# Fitting a nanobody to the helices of a DUF4296 protein

How does a binder hold on to a surface that is partly oily and partly charged? The helical site on this DUF4296 domain-containing protein from Phaeodactylibacter sp. mixes leucines, methionines and a tyrosine with acidic and basic side chains. A partner has to cover nonpolar groups without cutting charges off from water or a counter-charge.

The target sequence is: MHKWFLGFFVLLFLTIAACKPRPARLPIEEKQLISVLIDVHVAEAAVQGLRGHTKDSIINLYYEQICQIHGLERATFESAMESLREDPVRLEKLYNEVMKEMERREAAQE

The starting nanobody (VHH) is: QVQLQESGGGLVQSGGSLRLSCAASRNFIRSAPFGWYRQAPGNQRELVASIFIDGETRYVDSVKGRFTISRDIAENTVYLQMNSLNPEDTAVYYCKGLRLEDFSLVKYWGKGTQVTVSS

Predicted starting complex, target first:
């Protein structure tokens, strides 16, 4: 009776331990990602009011420029942006840091 | 549609105090940074104080130690406590909120509340 209960508890513990997911990592370092997001914010604001193919063409050119400036492969940038779109809590935290950095830059220019 | 409404402005004697309120939508206060700005006649609108999503606050040098920005998430309201007021603080005070919409920061402004500090 005790041996059977011990085998059952061991199996139960193994199944529980195997179900622990790791948090997703972004493919861009956070300090660099803040600078990238400042540039993305500027690009997205610049295309507000455009529609359809024209908007898509212009924002794609801005994203190519952002990748060149930051030394990023386009696939890495796209993966990071998609990960942020799927994680609104993480995006909000990063934009809090983006806004702090933008305000700091604005104050330094006065 | 987010609306910001300031209140608590008025006339006060030099050395006095006022508390400004900025009422916003319930979901907006928790997830957005806010700032107080002021504009005196003939001047550009200037930042006075900021509060960020994580609760960090910042102040311009001219108001440090006299003004305090705070928020009440449950009441969806941002406050500016203004102490030791002087005539140079006379201005229209505006509340600004920022909302993130598809990687764009959209600015929302209140209509302003007048603060007048007499000598």

Residues are numbered sequentially along each chain, with no antibody numbering scheme. Each round mutates the baseline, the best design so far. All structures and effects here come from a prediction model, and real binding may differ.

## 1. P33G, D54E and R58K

What happens when binder P33 in CDR1 becomes glycine, alongside the charge-preserving CDR2 mutations D54E and R58K? Predicted affinity decreases sharply, and the model cannot place the variant reliably.

In the baseline, P33 rests on target M99. D54 hydrogen-bonds to target N96 and forms a salt bridge with K100, while R58 links the backbone of target K100 to the charge of E103. These bonds may depend on exact reach, though the three mutations cannot be judged separately.

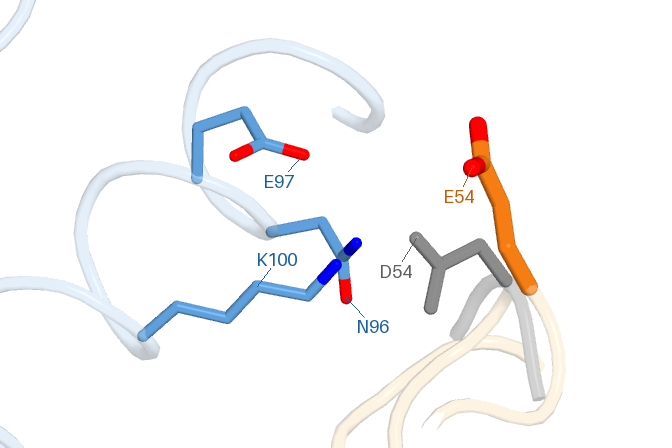
D54E is overlaid on the baseline pose near target N96, E97 and K100, with the old side chain gray, the new one orange and target residues blue. In every panel, a dashed line is a polar contact in that particular model; the description keeps to bonds found in a majority of the models.

## 2. F52I

Can isoleucine stand in for the binder's CDR2 phenylalanine? F52I is predicted to bind worse, and its position on the target becomes uncertain.

The F52 ring lies against target M99 and K100. Isoleucine is also hydrophobic, but shorter and branched, so it probably covers these long side chains less well than a flat ring does.

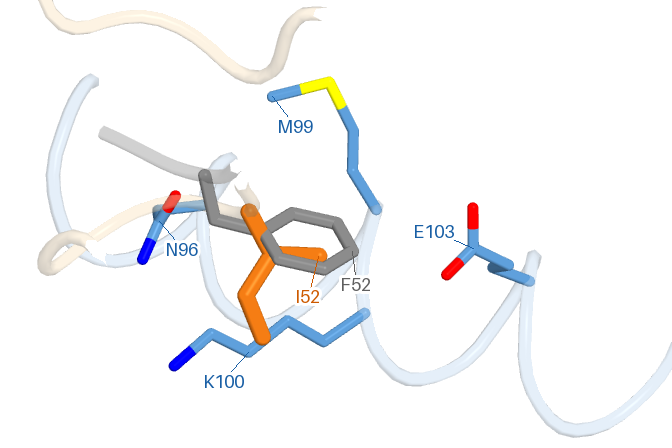
F52I is overlaid near target N96, M99, K100 and E103.

## 3. S50G, F52H and S104G

How does the binder fare with S50G and F52H in CDR2 and S104G in CDR3? The result is a large predicted loss, with no dependable arrangement of the complex.

Glycine removes the S50 hydroxyl that hydrogen-bonds to target E103, and histidine brings a more polar ring to target M99. S104 only grazes target H41 and E44, so the CDR2 mutations are the likelier causes, although neither is isolated.

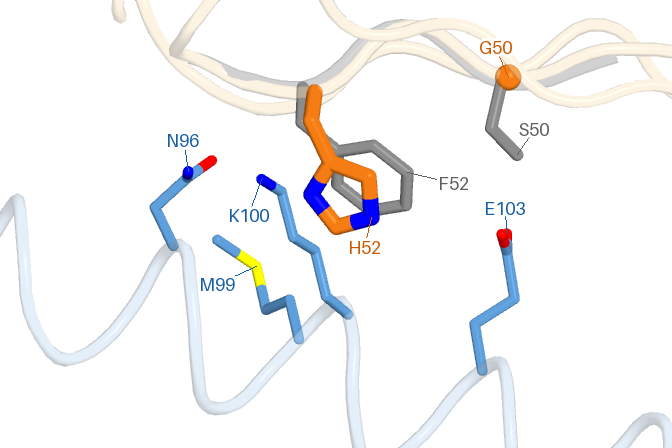
F52H and S50G are overlaid near target N96, M99, K100 and E103.

## 4. P33T, I53S and E101S

What about small hydroxyl-bearing residues in all three binder loops, through P33T, I53S and E101S? The modelled interaction gets much weaker, and no clear binding mode emerges.

P33 touches target M99, and I53 lies against target N96 while bonding to it through the backbone. Serine keeps that backbone but offers less surface. E101 has no consistent partner, so the loss may lie with the other two mutations.

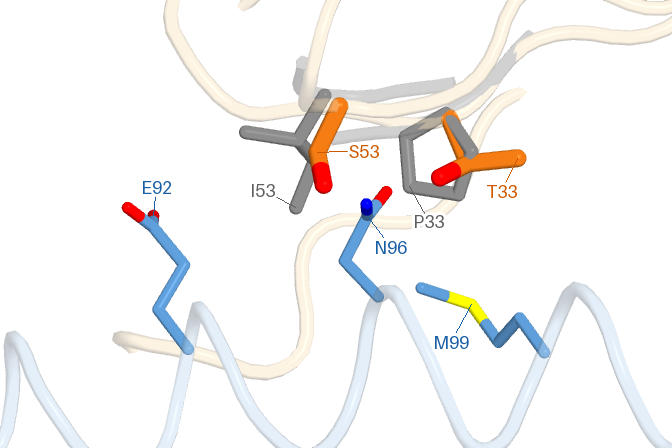
I53S and P33T are overlaid near target E92, N96 and M99.

## 5. F103H

Will another ring serve at binder position 103 in CDR3? F103H is predicted to impair binding severely, leaving the placement in doubt.

F103 sits among target L37, V40, M81, L84, R85, L91 and Y95, and its backbone hydrogen-bonds to Y95. This pocket is mostly nonpolar. Histidine would probably fill it less fully and bury nitrogens that prefer water.

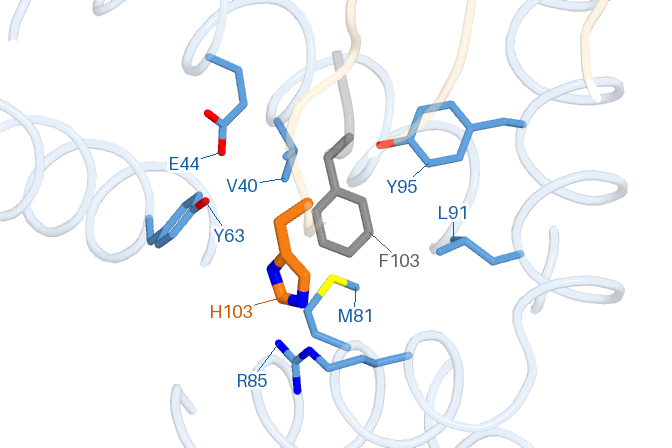
F103H is shown with target V40, M81, R85, L91 and Y95.

## 6. R58M and L105T

What follows from pairing R58M in the binder's CDR2 with L105T in CDR3? Predicted affinity falls steeply, and the model finds no convincing fit.

Methionine cannot make the R58 salt bridge to target E103. Threonine is shorter and more polar than L105, which rests against target H41, Y95 and M99. Either change could account for the loss.

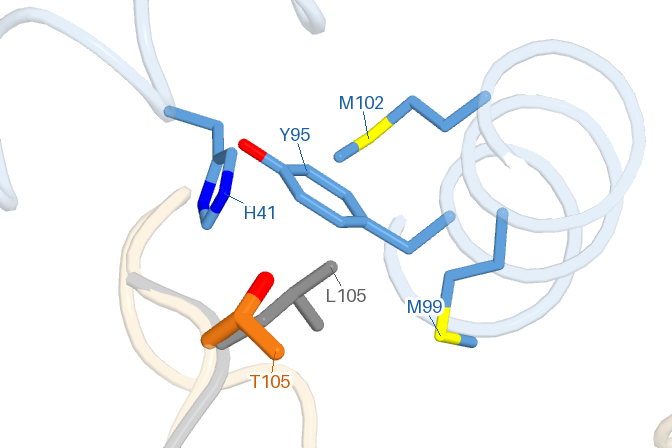
L105T is overlaid near target H41, Y95, M99 and M102.

## 7. R58K

How does the binder respond to R58K alone? Binding is predicted to be worse, and the docking is unreliable.

Lysine keeps the positive charge but lacks arginine's broad guanidinium group. It probably struggles to serve target E103 and the K100 backbone at once. The loss is smaller than in round 1, suggesting that P33G or D54E adds a cost there.

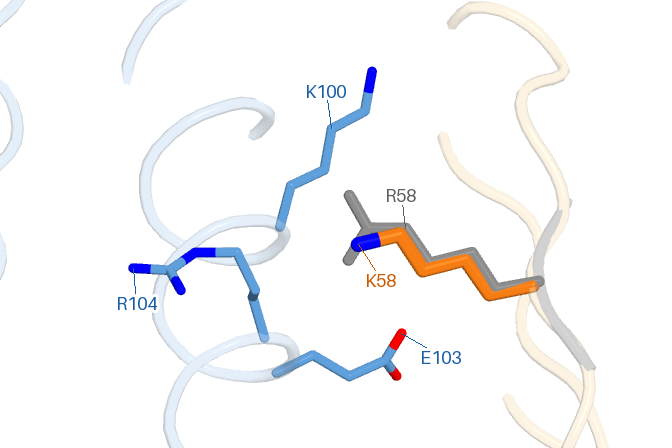
R58K is overlaid near target K100, E103 and R104.

## 8. F52Q, L100Y and L105Q

What if the binder takes glutamines through F52Q and L105Q, and a CDR3 tyrosine through L100Y? A large predicted loss follows, without a trustworthy structure.

Both glutamines replace hydrophobic groups that touch target M99. Tyrosine adds bulk where binder L100 meets target L91 and Y95. Poorer nonpolar cover and crowding are both plausible explanations.

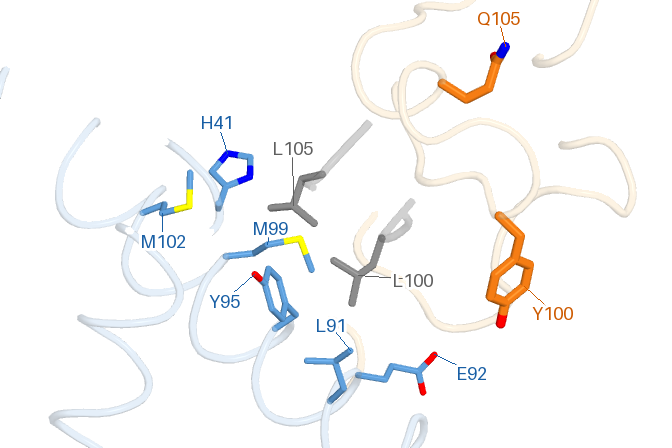
L100Y and L105Q are overlaid near target H41, L91, Y95 and M99.

## 9. S50H, F103Y and L105N

Where do the binder mutations S50H, F103Y and L105N lead together? The variant is predicted to bind far worse, and its orientation is unresolved.

Histidine replaces the small serine bonded to target E103, tyrosine adds a hydroxyl to the ring in the oily pocket, and asparagine puts an amide where leucine meets target Y95 and M99. Each could disturb the fit, so tyrosine alone cannot be blamed.

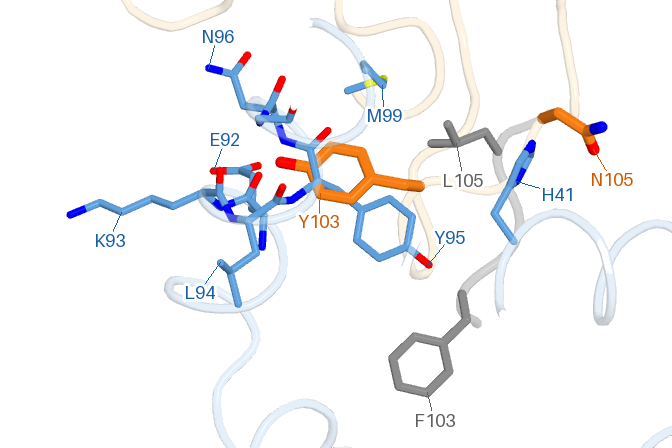
F103Y and L105N are overlaid near target H41, Y95 and M99.

## 10. S104Y

What does a large aromatic side chain do in place of the binder's CDR3 serine 104? Predicted affinity increases, and S104Y enters the baseline.

Serine scarcely reaches target H41 and E44. Tyrosine lies against both and extends to A45 and Q48. The gain probably comes from covering a stretch of helix that the small residue leaves unused.

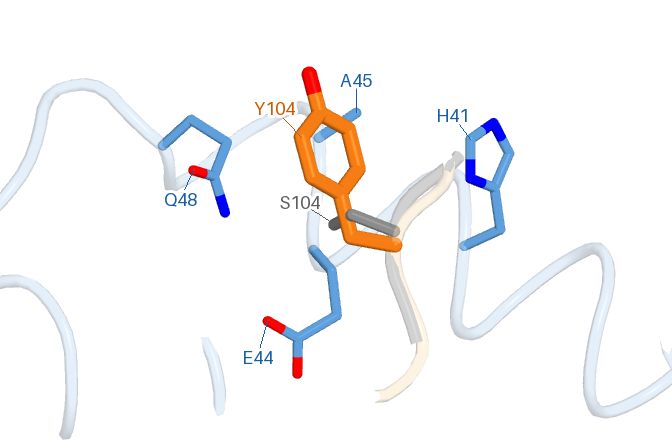
S104Y is shown with target H41, E44, A45 and Q48.

## 11. P33A

How does alanine compare with the binder's CDR1 proline? P33A is predicted to improve binding and is carried forward.

In the current baseline, proline only brushes target M99, whereas alanine settles against it. Binder F52 gains contact with target E103, I53 with M99, and L105 with M102. Binder D102 loses a salt bridge to target R85, and F103 loses contact with target L37. Removing the proline ring may let the loops reseat, while keeping a methyl group that the glycine of round 1 lacks.

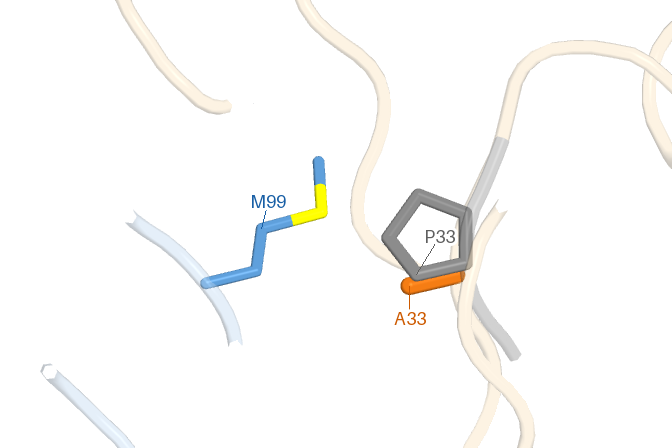
P33A is shown with target M99.

## 12. S31G, L98M and D102G

What comes of S31G in the binder's CDR1 with L98M and D102G in CDR3? The modelled interaction gets stronger, and all three join the baseline.

L98 now hardly reaches target M99, but the longer, flexible methionine rests against it. The glycines stay marginal, with G31 near target E92 and G102 near target L91. The methionine contact is the visible advance, though altered loop flexibility could also contribute.

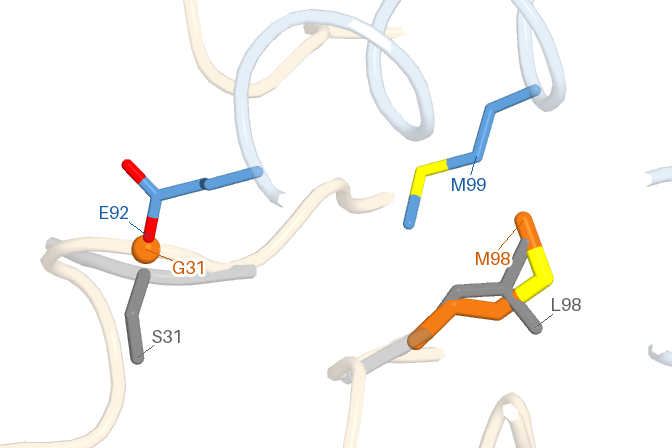
L98M and S31G are shown with target E92 and M99.

## 13. L100N and Y104L

What happens when the binder's CDR3 gives up one leucine and acquires another, through L100N and Y104L? There is a predicted gain, and both mutations are kept.

L104 covers target E44, A45 and Q48, as tyrosine does just before this change, so a ring seems unnecessary there. Binder N100 keeps contact with target Y95 but lets go of L91. Binder D54 loses a backbone hydrogen bond to target N96, and F103 no longer stacks against Y95. These contacts do not explain the gain.

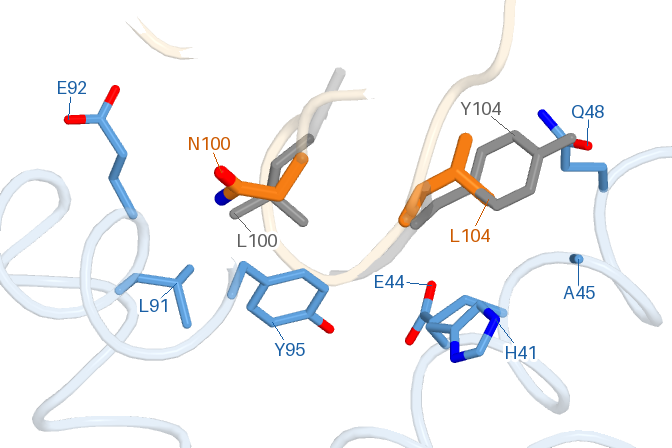
Y104L and L100N are shown with target E44, A45, Q48, L91 and Y95.

## 14. L105Q

What does glutamine do on its own at binder position 105? L105Q is predicted to impair binding, so leucine stays.

Leucine touches target H41, Y95, M99 and M102. Glutamine keeps the first two and gains a backbone hydrogen bond to H41, but loses both methionines. Elsewhere, binder D54 regains its backbone bond to target N96, while F103 loses contact with target E44. The added hydrogen bonds apparently fail to repay the lost nonpolar contact.

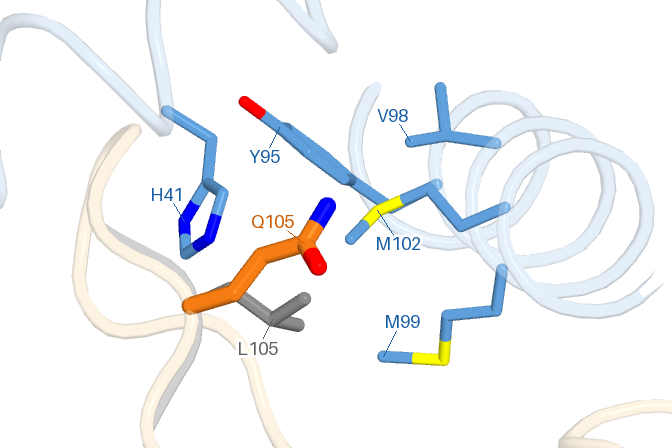
L105Q is shown with target H41, Y95, M99 and M102.

## 15. G31F, D54Q and G102L

How does the binder take G31F and G102L, which add bulk, together with the charge-removing D54Q? Predicted affinity decreases greatly, and the model settles on no firm pose.

Glutamine relieves the like-charge pairing of D54 with target E97, but gives up the salt bridge to target K100. The glycines sit at the fringe, near target E92 and L91, where larger residues might strain the loops. These effects cannot be untangled here.

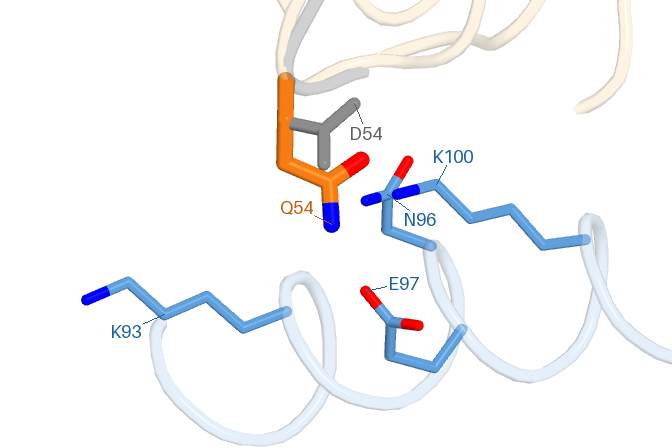
D54Q is overlaid near target K93, N96, E97 and K100.

## 16. N100R

What changes with a long, charged arginine at binder position 100? Predicted affinity stays about the same, and the baseline keeps asparagine.

Arginine reaches target L91 as well as Y95. Binder D54 and L105 gain backbone hydrogen bonds, and F103 again lies against target Y95. However, binder A33 loses target M99 and F103 loses target E44, so the shifts may cancel out.

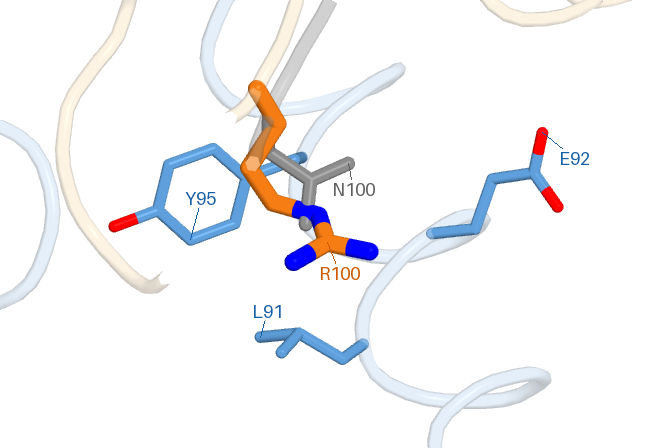
N100R is shown with target L91, E92 and Y95.

## 17. F52W

How does a larger ring suit binder position 52? F52W leaves the modelled interaction essentially unchanged and is not adopted.

Tryptophan keeps contact with target K100 and E103 but loses M99. Binder R58 also loses its hold on target K100 and its salt bridge to E103. The broader ring may compensate, though the contacts alone do not explain the even outcome.

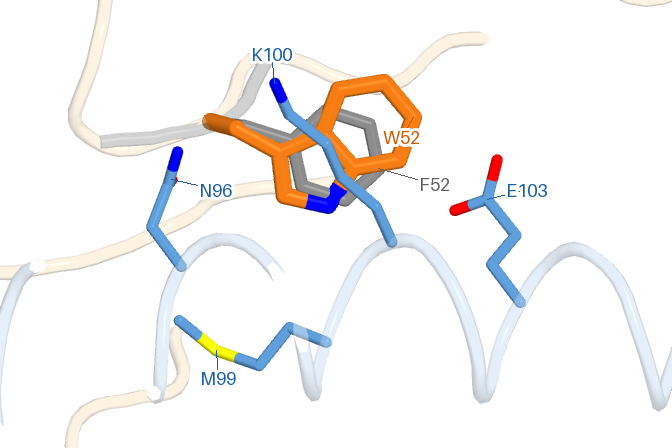
F52W is shown with target N96, M99, K100 and E103.

## 18. D54G and M98I

What results from combining D54G in the binder's CDR2 with M98I in CDR3? The predicted loss is large, and the nanobody adopts a different pose.

Neither new residue contacts the target consistently. Glycine removes the side chain that bonds to target N96 and K100, while isoleucine has less reach than the methionine resting on target M99. Either may help unseat the binder.

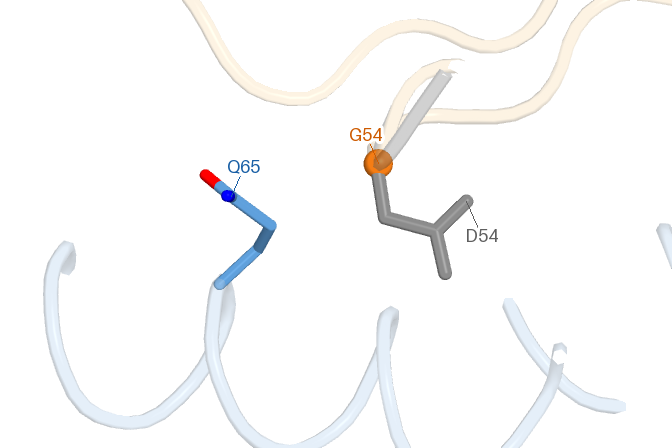
D54G is shown in an overlay of the two designs, with target Q65.

## 19. F52A, I53K and F103E

What is the effect of trimming binder F52 to alanine while adding charges through I53K and F103E? The variant is predicted to bind much worse and cannot be positioned with confidence.

Alanine removes the ring over target M99 and K100, and lysine replaces an isoleucine touching target E92, N96 and M99. Glutamate at binder position 103 would put a charge in the largely nonpolar pocket, probably a heavy cost even with target R85 nearby. No single mutation is isolated.

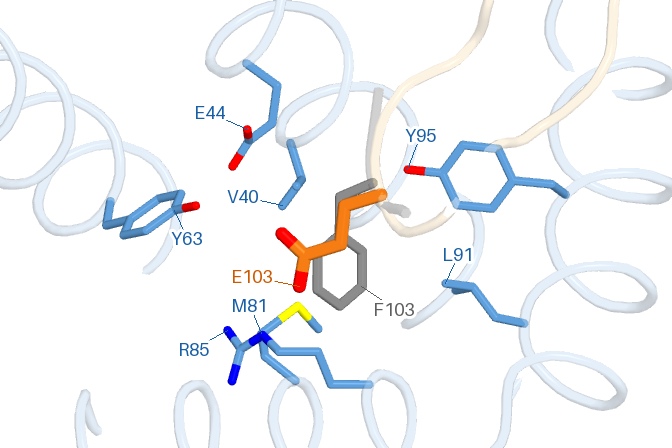
F103E is overlaid near target V40, E44, M81, R85, L91 and Y95.

## The resulting design

The best design is the baseline from round 13, carrying S31G, P33A, L98M, L100N, D102G and S104L. It is predicted to bind far better than the start, with a confidently modelled interface.

Its sequence is: QVQLQESGGGLVQSGGSLRLSCAASRNFIRGAAFGWYRQAPGNQRELVASIFIDGETRYVDSVKGRFTISRDIAENTVYLQMNSLNPEDTAVYYCKGMRNEGFLLVKYWGKGTQVTVSS

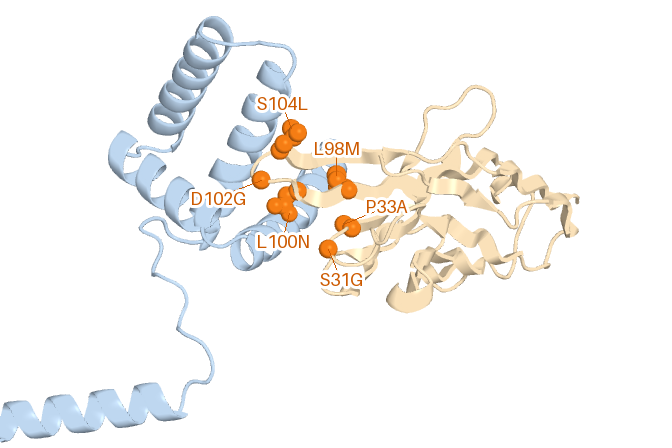
The final complex is shown with the target pale blue, the binder pale orange and the side chains that differ from the start as orange spheres.

## What this target wants from a binder

The predictions favor phenylalanine at binder position 103, in the pocket lined by target L37, V40, M81, L84 and L91. They also favor nonpolar cover around target M99, supplied by binder A33, I53, M98, L105 and an aromatic residue at 52. At binder position 104, leucine or tyrosine covers target E44, A45 and Q48, which serine largely misses. Position 100 looks more tolerant, accepting asparagine or arginine.

On the polar side, the favored design pairs binder D54 and E56 with target K100, D54 with target N96, and S50 and R58 with target E103. Among these, only R58 is tested alone, and its charge is not enough to make lysine a substitute.

The predictions argue against polar replacements at binder positions 103 and 105, isoleucine at 52 and, less certainly, changes to D54. They favor keeping the pocket and the polar network intact while fitting side chains to the helix surface beside them.